The target is a glycohydrolase from Actinomycetes.

Target sequence: MRVAPLGLVPGLSPEQRSGAAQLQSGLTHGHPAALAASDLTAYAVHVLAQGARPAELCGLLRSYADENRTRYHERWLGDLWRYAHDASPEAFAARGWDTCLAALDRLEEALRAPDPEADPCLATGAGWIAEEALASGLFCFLLFPDEPLTAVRRAACSSGDSDSIACLTGAFAGAHLGAGAWPAEWTGRLEHRDELLAFGAAWDG

Starting binder sequence: SFEDEMDSLFYSVYAMFRIIKLFLPEKEKELEELFEKIVKIYKKFLENGSLSDEEYEEFMKLRKEFFSVADEIVKNN

Co-folded model of the target and the binder:
Amino acid sequence: MRVAPLGLVPGLSPEQRSGAAQLQSGLTHGHPAALAASDLTAYAVHVLAQGARPAELCGLLRSYADENRTRYHERWLGDLWRYAHDASPEAFAARGWDTCLAALDRLEEALRAPDPEADPCLATGAGWIAEEALASGLFCFLLFPDEPLTAVRRAACSSGDSDSIACLTGAFAGAHLGAGAWPAEWTGRLEHRDELLAFGAAWDG
Amino acid sequence: SFEDEMDSLFYSVYAMFRIIKLFLPEKEKELEELFEKIVKIYKKFLENGSLSDEEYEEFMKLRKEFFSVADEIVKNN
């Protein structure tokens, strides 16, 4: 999910962050659920970076999804909804957000009685689709919100799309704890690697 | 599924064309013909639920050309 950095860009209005996150998701995943999941990812990063407590995060994400449920970003997306066979742009948006709300339901259920040693993908999905990756990444982060290496290792050892899940968990942990979340030797390599990967892959999807 | 693959392949083209229209509108004409050809094949897929092997190969060829042109536009701006 390459939309996580949008939550950190200064000067973006909420509408710009949301529209850009959804459009960028289309470069890799165009399903309405993927657009909504990318929007939630950017929003989660944004509120964590602004000091939201991990315990509040699920509530904030649900409220955000509810507020945006029928909002279609026409300027950013144009007529994309017409290619998806939905009856209206509002129906296209709602189909995506309702799918993400269901994924948040599974996440919250998993968090009520978590097994920290169980495969997170059994509770929240394997993560081969965007809303599952989001839910699994949030699950690993929310289990260990102040232990970023533990959270990422958990995600990386999951049975599903562990690279995507770990990337999301890392983005949430980094937003929550800041640059000091990582060992110094990781920060150096990560800064150079991320810069090269981001530059070389920015528009290829 | 094949439907999911086709949707993903088309949506990435659509998204890139939107990005060009929004941020580099003067370059839109360089991609417009390719985009329209890709849309025509995708609409046939939506109507029929399938594509012939020849239609799929043409779709992929056009898509490759579209992103080759789009990458050059972005690299130079």
């Amino acid at each position: 999910m390459r939309v996580a950095p949008l939550g950190l860009v200064p000067g973006l209005s909420p509408e710009q962050r949301s529209g850009a996150a959804q459009l960028q998701s289309g470069l890799t995943h165009g399903h309405p659920a993927a657009l909504a999941a990318s929007d939630l990812t950017a929003y989660a990063v944004h509120v964590l970076a602004q000091g939201a407590r991990p315990a509040e995060l699920c509530g904030l994400l649900r409220s955000y999804a509810d507020e945006n449920r029928t909002r279609y970003h026409e300027r950013w997306l144009g007529d994309l909804w017409r290619y998806a066979h939905d009856a209206s742009p509002e129906a296209f948006a709602a189909r995506g957000w309702d799918t993400c709300l269901a994924a948040l339901d599974r996440l919250e259920e998993a968090l009520r009685a978590p097994d920290p040693e169980a495969d997170p993908c059994l509770a929240t999905g394997a993560g081969w689709i965007a809303e599952e990756a989001l839910a699994s990444g949030l699950f690993c982060f929310l289990l260990f919100p102040d232990e970023p290496l533990t959270a990422v290792r958990r995600a990386a050892c999951s049975s599903g799309d562990s690279d995507s899940i770990a990337c999301l968990t890392g983005a949430f942990a980094g937003a929550h704890l800041g640059a000091g979340a990582w060992p110094a030797e990781w920060t150096g390599r990560l800064e150079h690697r991320d810069e090269l990967l981001a530059f070389g892959a920015a528009w290829d999807g | 599924s094949f439907e999911d693959e086709m949707d993903s392949l088309f949506y990435s083209v659509y998204a890139m064309f939107r990005i060009i229209k929004l941020f580099l509108p003067e370059k839109e004409k360089e991609l417009e013909e390719l985009f329209e050809k890709i849309v025509k094949i995708y609409k046939k897929f939506l109507e029929n639920g399938s594509l012939s092997d020849e239609e799929y190969e043409e779709f992929m060829k056009l898509r490759k050309e579209f992103f080759s042109v789009a990458d050059e536009i972005v690299k130079n701006n």

All structures and binding changes described here are computational predictions, not laboratory observations.

## Variant 1

If we make p.Tyr11Phe and p.Glu33Pro in the starting binder, do we lose predicted affinity? No, we gain it. In the binder's first helix, Phe11 keeps tyrosine's contacts with target Gly30 and Leu80 but exchanges His31 for Phe92. Binder Ser8 gains a hydrogen bond to the target's Gly30 backbone. Position 33, in the second helix, makes no lasting target contact either way. Removing a hydroxyl plausibly suits these nonpolar neighbours, though the proline may also contribute. Both mutations enter the template, the best design so far, from which each new variant is made and against which it is judged.

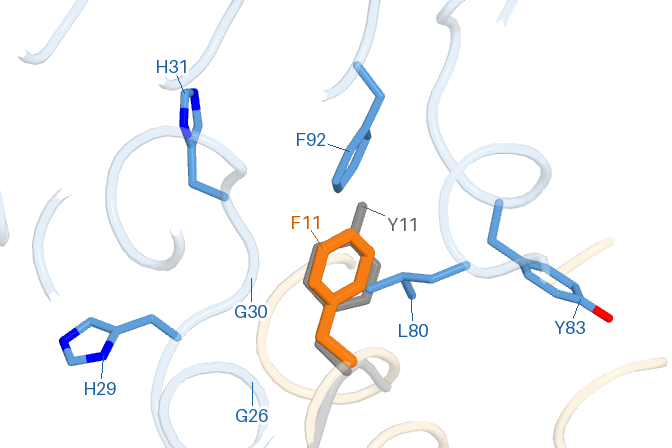
Close-up of p.Tyr11Phe, with the old side chain gray, the new one orange, and target residues including Gly30, Leu80 and Phe92 blue. Only one of the repeated predictions is pictured each time, with dashes for its possible hydrogen bonds; the text counts only contacts that most of the models share.

## Variant 2

What is your verdict on p.Ile19Met: a help, a hindrance, or neither for predicted binding? A hindrance. Methionine rests against target Leu23 and Leu27 just as isoleucine does, but the binder loses its Ser8 hydrogen bond and Phe11's contact with target Phe92. The longer, more flexible side chain may shift how the first helix sits.

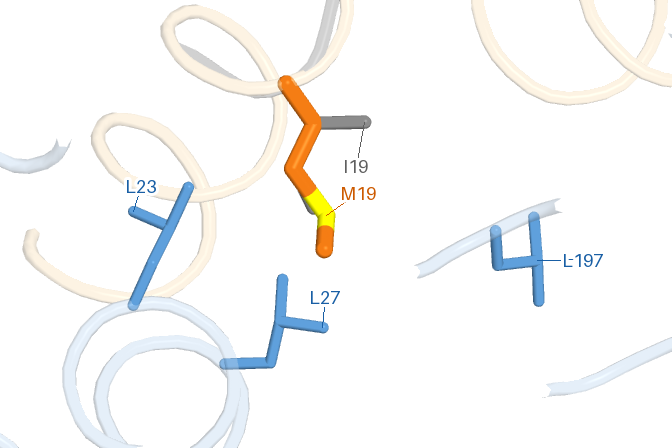
The p.Ile19Met site beside target Leu23 and Leu27, with the template overlaid on the variant's pose.

## Variant 3

Do p.Tyr14Arg and p.Leu46Lys make this a better or a worse binder in the model? A much worse one, with no reliable binding pose. In the template, Tyr14 hydrogen-bonds to the target backbone at Leu77, Asp79 and Leu80, and lies against Leu77, Leu80 and Tyr83. Binder Leu46, in the second helix, touches target Tyr83 and His85. Flexible, charged side chains probably replace this packing poorly, though either mutation could be responsible.

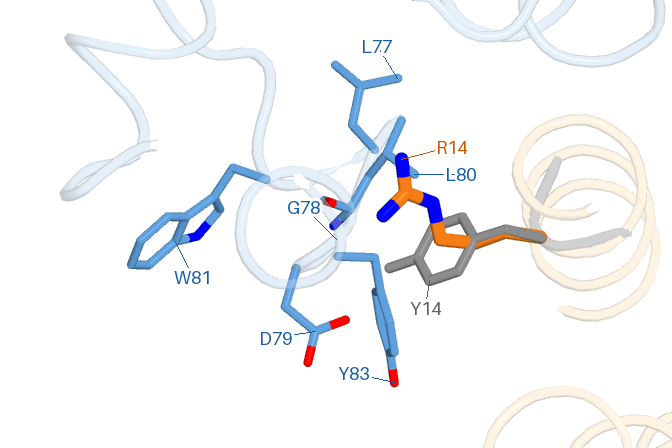
The p.Tyr14Arg site near target Leu77, Asp79, Leu80 and Tyr83, overlaid on the template's pose.

## Variant 4

If we introduce p.Ser8Pro and p.Ser12Ala, is affinity expected to drop? Yes, it falls. Pro8 only grazes target Gly30, where serine makes a hydrogen bond. Ala12 preserves both the backbone hydrogen bond with target Gly26 and the contact with Leu27. Suspicion therefore falls on proline, which cannot donate a hydrogen bond and may distort the first helix, but neither mutation is tested alone.

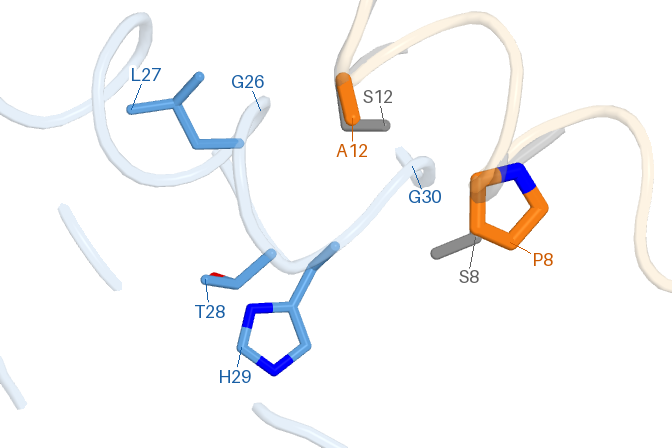
Mutations p.Ser8Pro and p.Ser12Ala beside target Gly26, Leu27 and Gly30.

## Variant 5

Would you expect p.Tyr14Leu with p.Met16Glu to help binding, hinder it, or do neither? They hinder predicted binding severely, and the model cannot place the binder with confidence. Leucine is hydrophobic but lacks the ring and hydroxyl that Tyr14 presents to the target's Leu77–Tyr83 stretch. Glutamate brings a charge to where binder Met16 covers target Leu27. Both losses could matter.

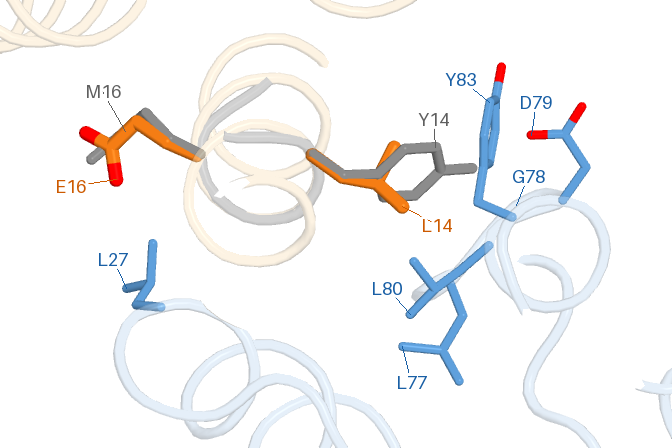
Mutations p.Tyr14Leu and p.Met16Glu near target Leu27, Leu77, Leu80 and Tyr83, overlaid on the template's pose.

## Variant 6

Can you assess whether p.Phe11Tyr and p.Met16Gln give a better or a worse binder? A worse one, by prediction. Tyr11 still meets target Gly30 and Leu80 but loses Phe92, while Gln16 keeps little of methionine's contact with target Leu27. The binder also loses its Ser8 hydrogen bond and Lys43's packing against target Tyr83. Both mutations add polarity beside hydrophobic target residues, a likely shared cost.

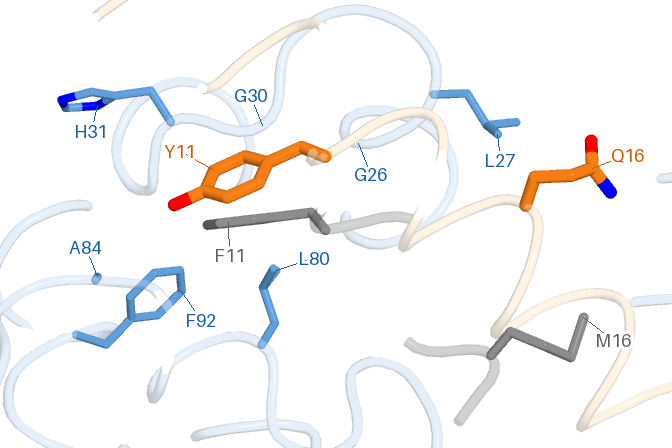
Mutations p.Phe11Tyr and p.Met16Gln near target Leu27, Gly30, Leu80 and Phe92.

## Variant 7

If we make p.Ser8Leu and p.Arg18Gln, do we lose computed affinity? Yes, it falls steeply, and no dependable pose emerges. The template's Arg18 lies along target Leu23 and Leu77 and hydrogen-bonds to the backbone of Arg75 and Trp76. Glutamine is shorter and uncharged, so it may be unable to do both jobs. Leu8 also removes the hydroxyl that serine offers target Gly30, so the blame cannot be assigned to one site.

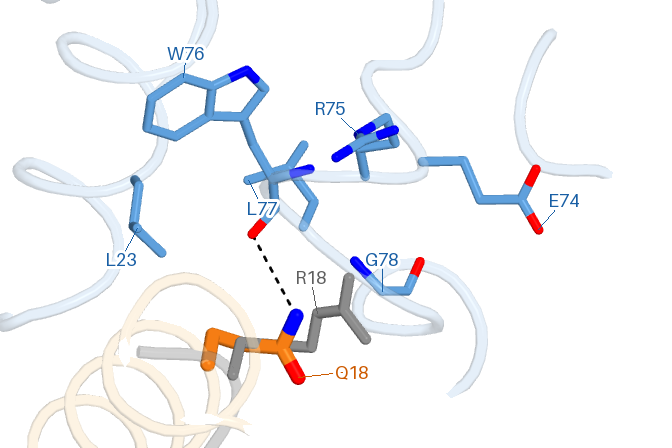
The p.Arg18Gln site among target Leu23, Arg75, Trp76 and Leu77.

## Variant 8

How would you judge p.Leu22Ala with p.Tyr42Leu: a help, a hindrance, or neither? A major hindrance to predicted binding, leaving the pose uncertain. In the template, Leu22 in the first helix leans on target Trp76, while Tyr42 in the second touches target Tyr83 and hydrogen-bonds to its backbone. Shrinking both side chains probably strips support from these aromatic residues, though the separate effects are unknown.

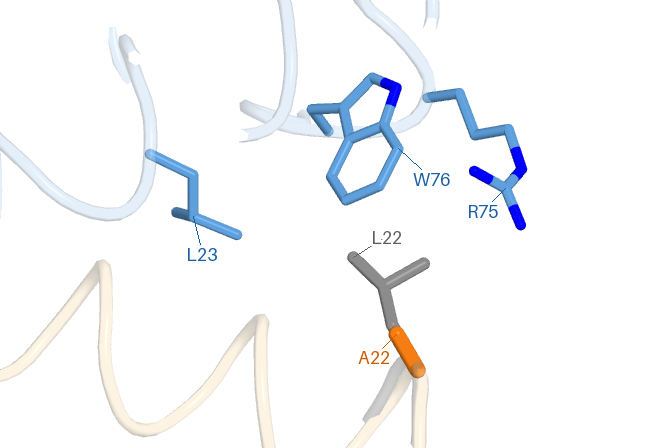
The p.Leu22Ala site near target Leu23, Arg75 and Trp76, overlaid on the template's pose.

## Variant 9

Is the binder predicted to be better or worse with p.Phe10Tyr and p.Tyr14Arg? Far worse, without a trustworthy pose. Binder Phe10 sits against target Tyr83, and tyrosine would keep that ring. Arginine instead replaces Tyr14's ring and hydroxyl with a charged chain. Its recurrence from variant 3 makes it the likelier cause, even with the target's negatively charged Asp79 nearby.

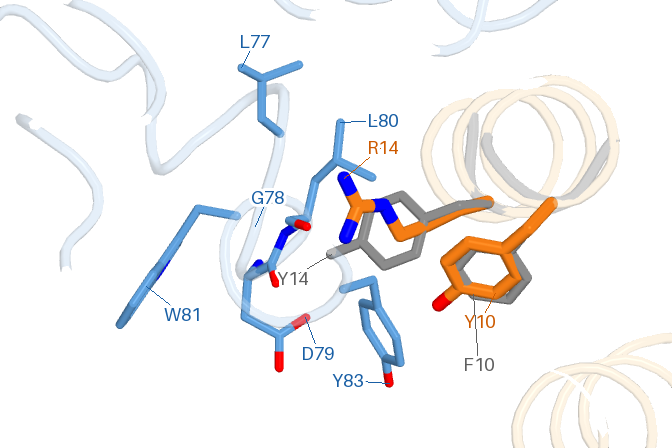
Mutations p.Phe10Tyr and p.Tyr14Arg near target Asp79, Leu80 and Tyr83, overlaid on the template's pose.

## Variant 10

Do p.Ser12Ala and p.Tyr14Val cost us affinity in the model? Yes, a great deal, and the binder's placement becomes unreliable. Ala12 retains its contacts with target Gly26 and Leu27 in variant 4, which points toward position 14. Valine is short, favors helices poorly and has no hydroxyl for the target backbone around Asp79. With arginine and leucine also faring badly, tyrosine's combination of packing and hydrogen bonding appears important, although every replacement comes with another mutation.

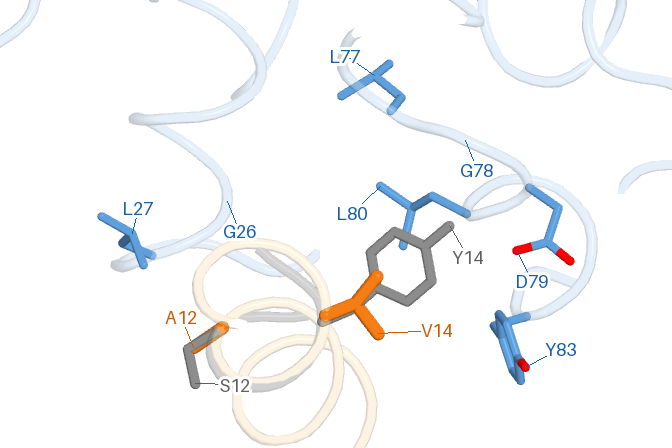
Mutations p.Ser12Ala and p.Tyr14Val near target Gly26, Leu27, Leu77 and Leu80, overlaid on the template's pose.

## Variant 11

Could you give me your verdict on p.Ala15Met: does it help predicted binding, hinder it, or neither? It hinders it greatly, and the model settles on no convincing pose. Binder Ala15 fits against target Gly26 and Leu27. Glycine has no side chain, so the helices can approach closely, and there is probably no room for methionine. This mutation comes alone, so the loss belongs to position 15.

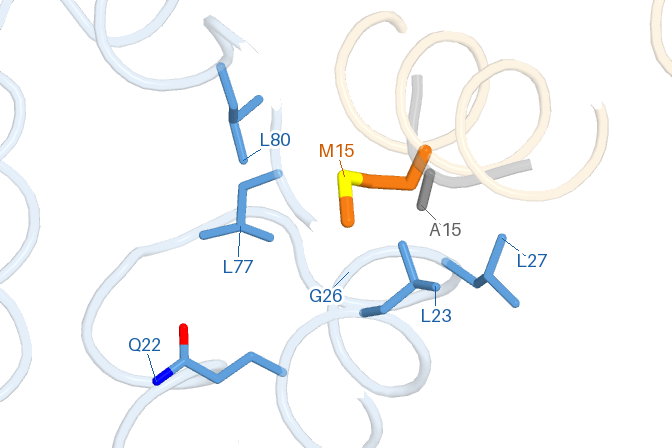
The p.Ala15Met site near target Leu23, Gly26 and Leu27.

## Variant 12

Do p.Phe11Tyr and p.Leu62Ala turn the template into a better or a worse binder? A worse one, the model predicts. Tyr11 keeps target Gly30 and Leu80 but trades Phe92 for His31, and binder Ser8 loses its hydrogen bond, reversing the changes of variant 1. Position 62, in the third helix, has no persistent target contact before or after, though alanine could affect the fold. Together with variants 1 and 6, this suggests that the site prefers phenylalanine to tyrosine.

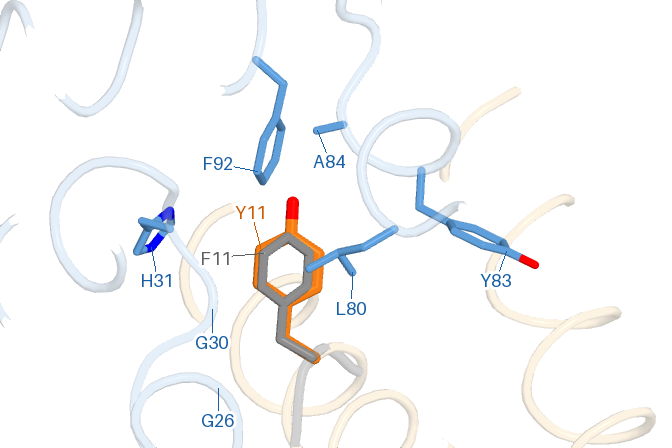
The p.Phe11Tyr site near target Gly30, His31, Leu80 and Phe92.

## Variant 13

If we make p.Ala15Pro and p.Leu46Phe, does predicted affinity suffer? Yes, it drops sharply, with no credible pose. Proline is compact, but it breaks helical hydrogen bonding and may kink the binder just where Ala15 meets target Gly26 and Leu27. Phenylalanine adds bulk where Leu46 meets target Tyr83 and His85. Proline is the stronger suspect, but the pair does not prove it.

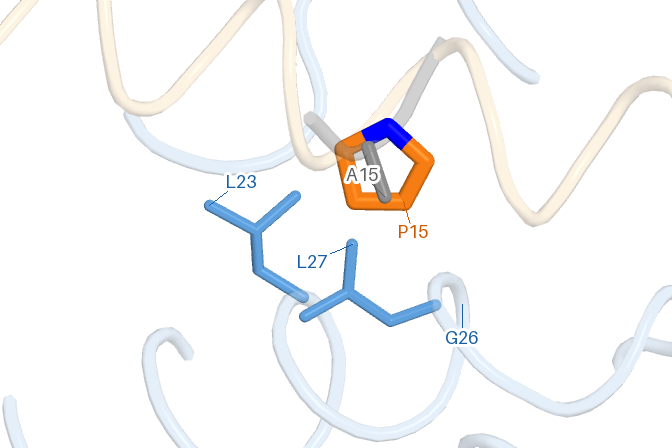
The p.Ala15Pro site beside target Leu23, Gly26 and Leu27, overlaid on the template's pose.

## Variant 14

Are p.Phe11Gln and p.Ile19Ala a help, a hindrance, or neither for modelled binding? A serious hindrance, and the binding geometry is left in doubt. Glutamine removes the ring that contacts target Gly30, Leu80 and Phe92, while alanine removes most of the side chain that covers target Leu23 and Leu27. Lost hydrophobic packing at either or both sites is the likely explanation.

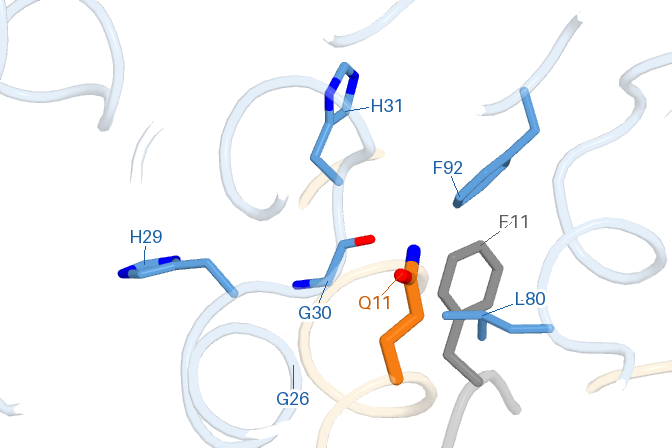
The p.Phe11Gln site near target Gly30, Leu80 and Phe92.

## Variant 15

Would you assess p.Ser12Asn as giving a better or a worse binder? A far worse one, according to the prediction. Asn12 makes a hydrogen bond to the target's Leu27 backbone but gives up serine's packing on Leu27 and its backbone hydrogen bond with Gly26. Binder Ser8 also loses its bond to target Gly30. Since serine and alanine both maintain the close approach at position 12, asparagine is probably too large.

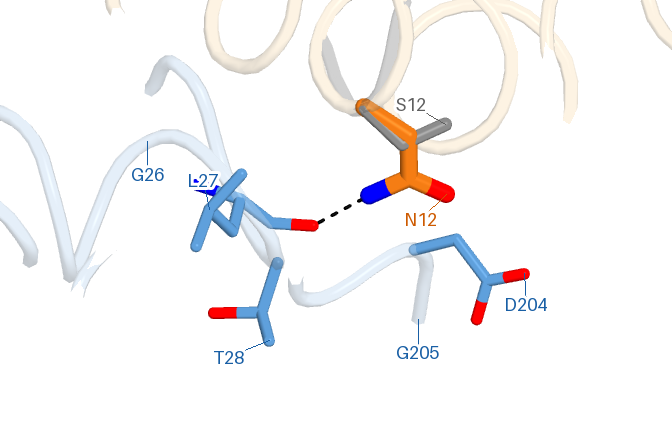
The p.Ser12Asn site beside target Gly26, Leu27 and Thr28, with the template overlaid on the variant's pose.

## Variant 16

If we make p.Asp7Thr, do we lose predicted affinity? No, we gain a great deal. Early in the first helix, threonine touches target Gly30 just as aspartate does. Binder Phe11 adds a contact with target His29, while Ser8 loses its hydrogen bond, so that bond appears dispensable. An uncharged side chain may be easier to bury against this loop, but the contacts alone do not explain so large a gain. This variant becomes the template.

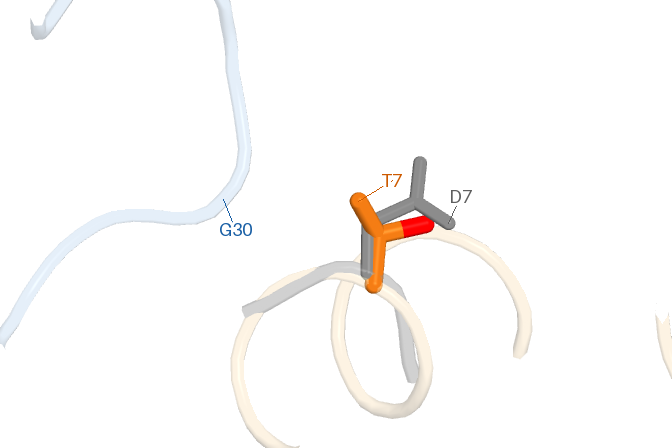
The p.Asp7Thr site beside target Gly30.

## Variant 17

What is your verdict on p.Leu46Tyr for predicted binding: help, hindrance, or neither? A hindrance. Tyr46 keeps leucine's contact with target Tyr83, adds His85 and hydrogen-bonds to the Arg82 backbone. Binder Ser8 also regains its bond to target Gly30. These added contacts leave the decline unexplained, and show that a busier interface need not be a better one. The template keeps Leu46.

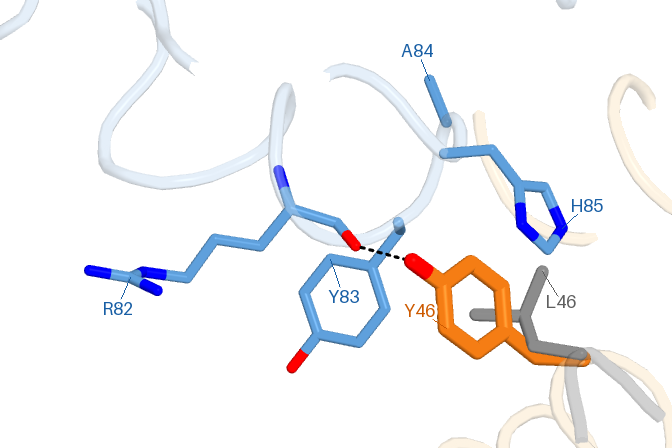
The p.Leu46Tyr site near target Arg82, Tyr83 and His85.

## What the target wants

The best design is variant 16, which carries p.Asp7Thr, p.Tyr11Phe and p.Glu33Pro. Its interface is confidently modelled, and it is predicted to bind far better than the starting design.

Final binder sequence: SFEDEMTSLFFSVYAMFRIIKLFLPEKEKELEPLFEKIVKIYKKFLENGSLSDEEYEEFMKLRKEFFSVADEIVKNN

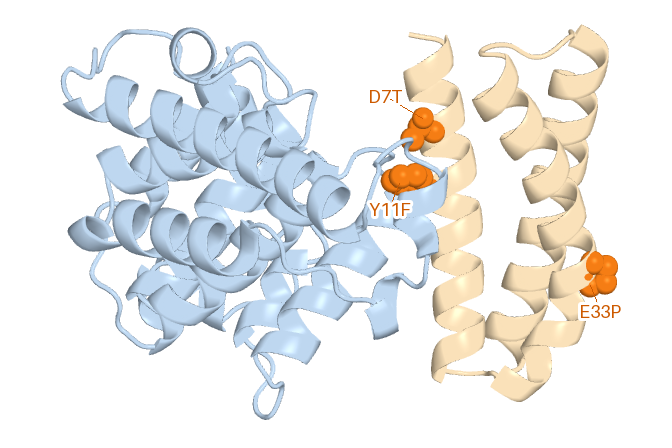
The whole final complex, with the target pale blue, the binder pale orange, and side chains that differ from the start as orange spheres.

The predictions favor a closely seated first helix. At the target's His29–Gly30 loop, they prefer threonine to aspartate at binder position 7, and phenylalanine at 11, where the ring also reaches target Leu80 and Phe92. Binder positions 12 and 15 do best with small side chains, serine and alanine respectively, against target Gly26 and Leu27. Binder Met16 and Ile19 supply hydrophobic cover for target Leu27, with Ile19 also reaching Leu23.

Binder Tyr14 and Arg18 appear to anchor the interface by combining packing with hydrogen bonds to the target backbone between Arg75 and Leu80, although that evidence comes from paired mutations. Around them, binder Leu22 and Phe23 meet target Trp76, while binder Phe10, Val39, Tyr42, Lys43 and Leu46 surround target Tyr83.

The predictions argue against added bulk at binder positions 12 and 15, methionine at 19 and tyrosine at 46. Less directly, they discourage replacing Tyr14 or Arg18, putting proline in the first helix, and shrinking the hydrophobic contacts or making them polar. They give no reason to pursue an extra hydrogen bond at the expense of close fit.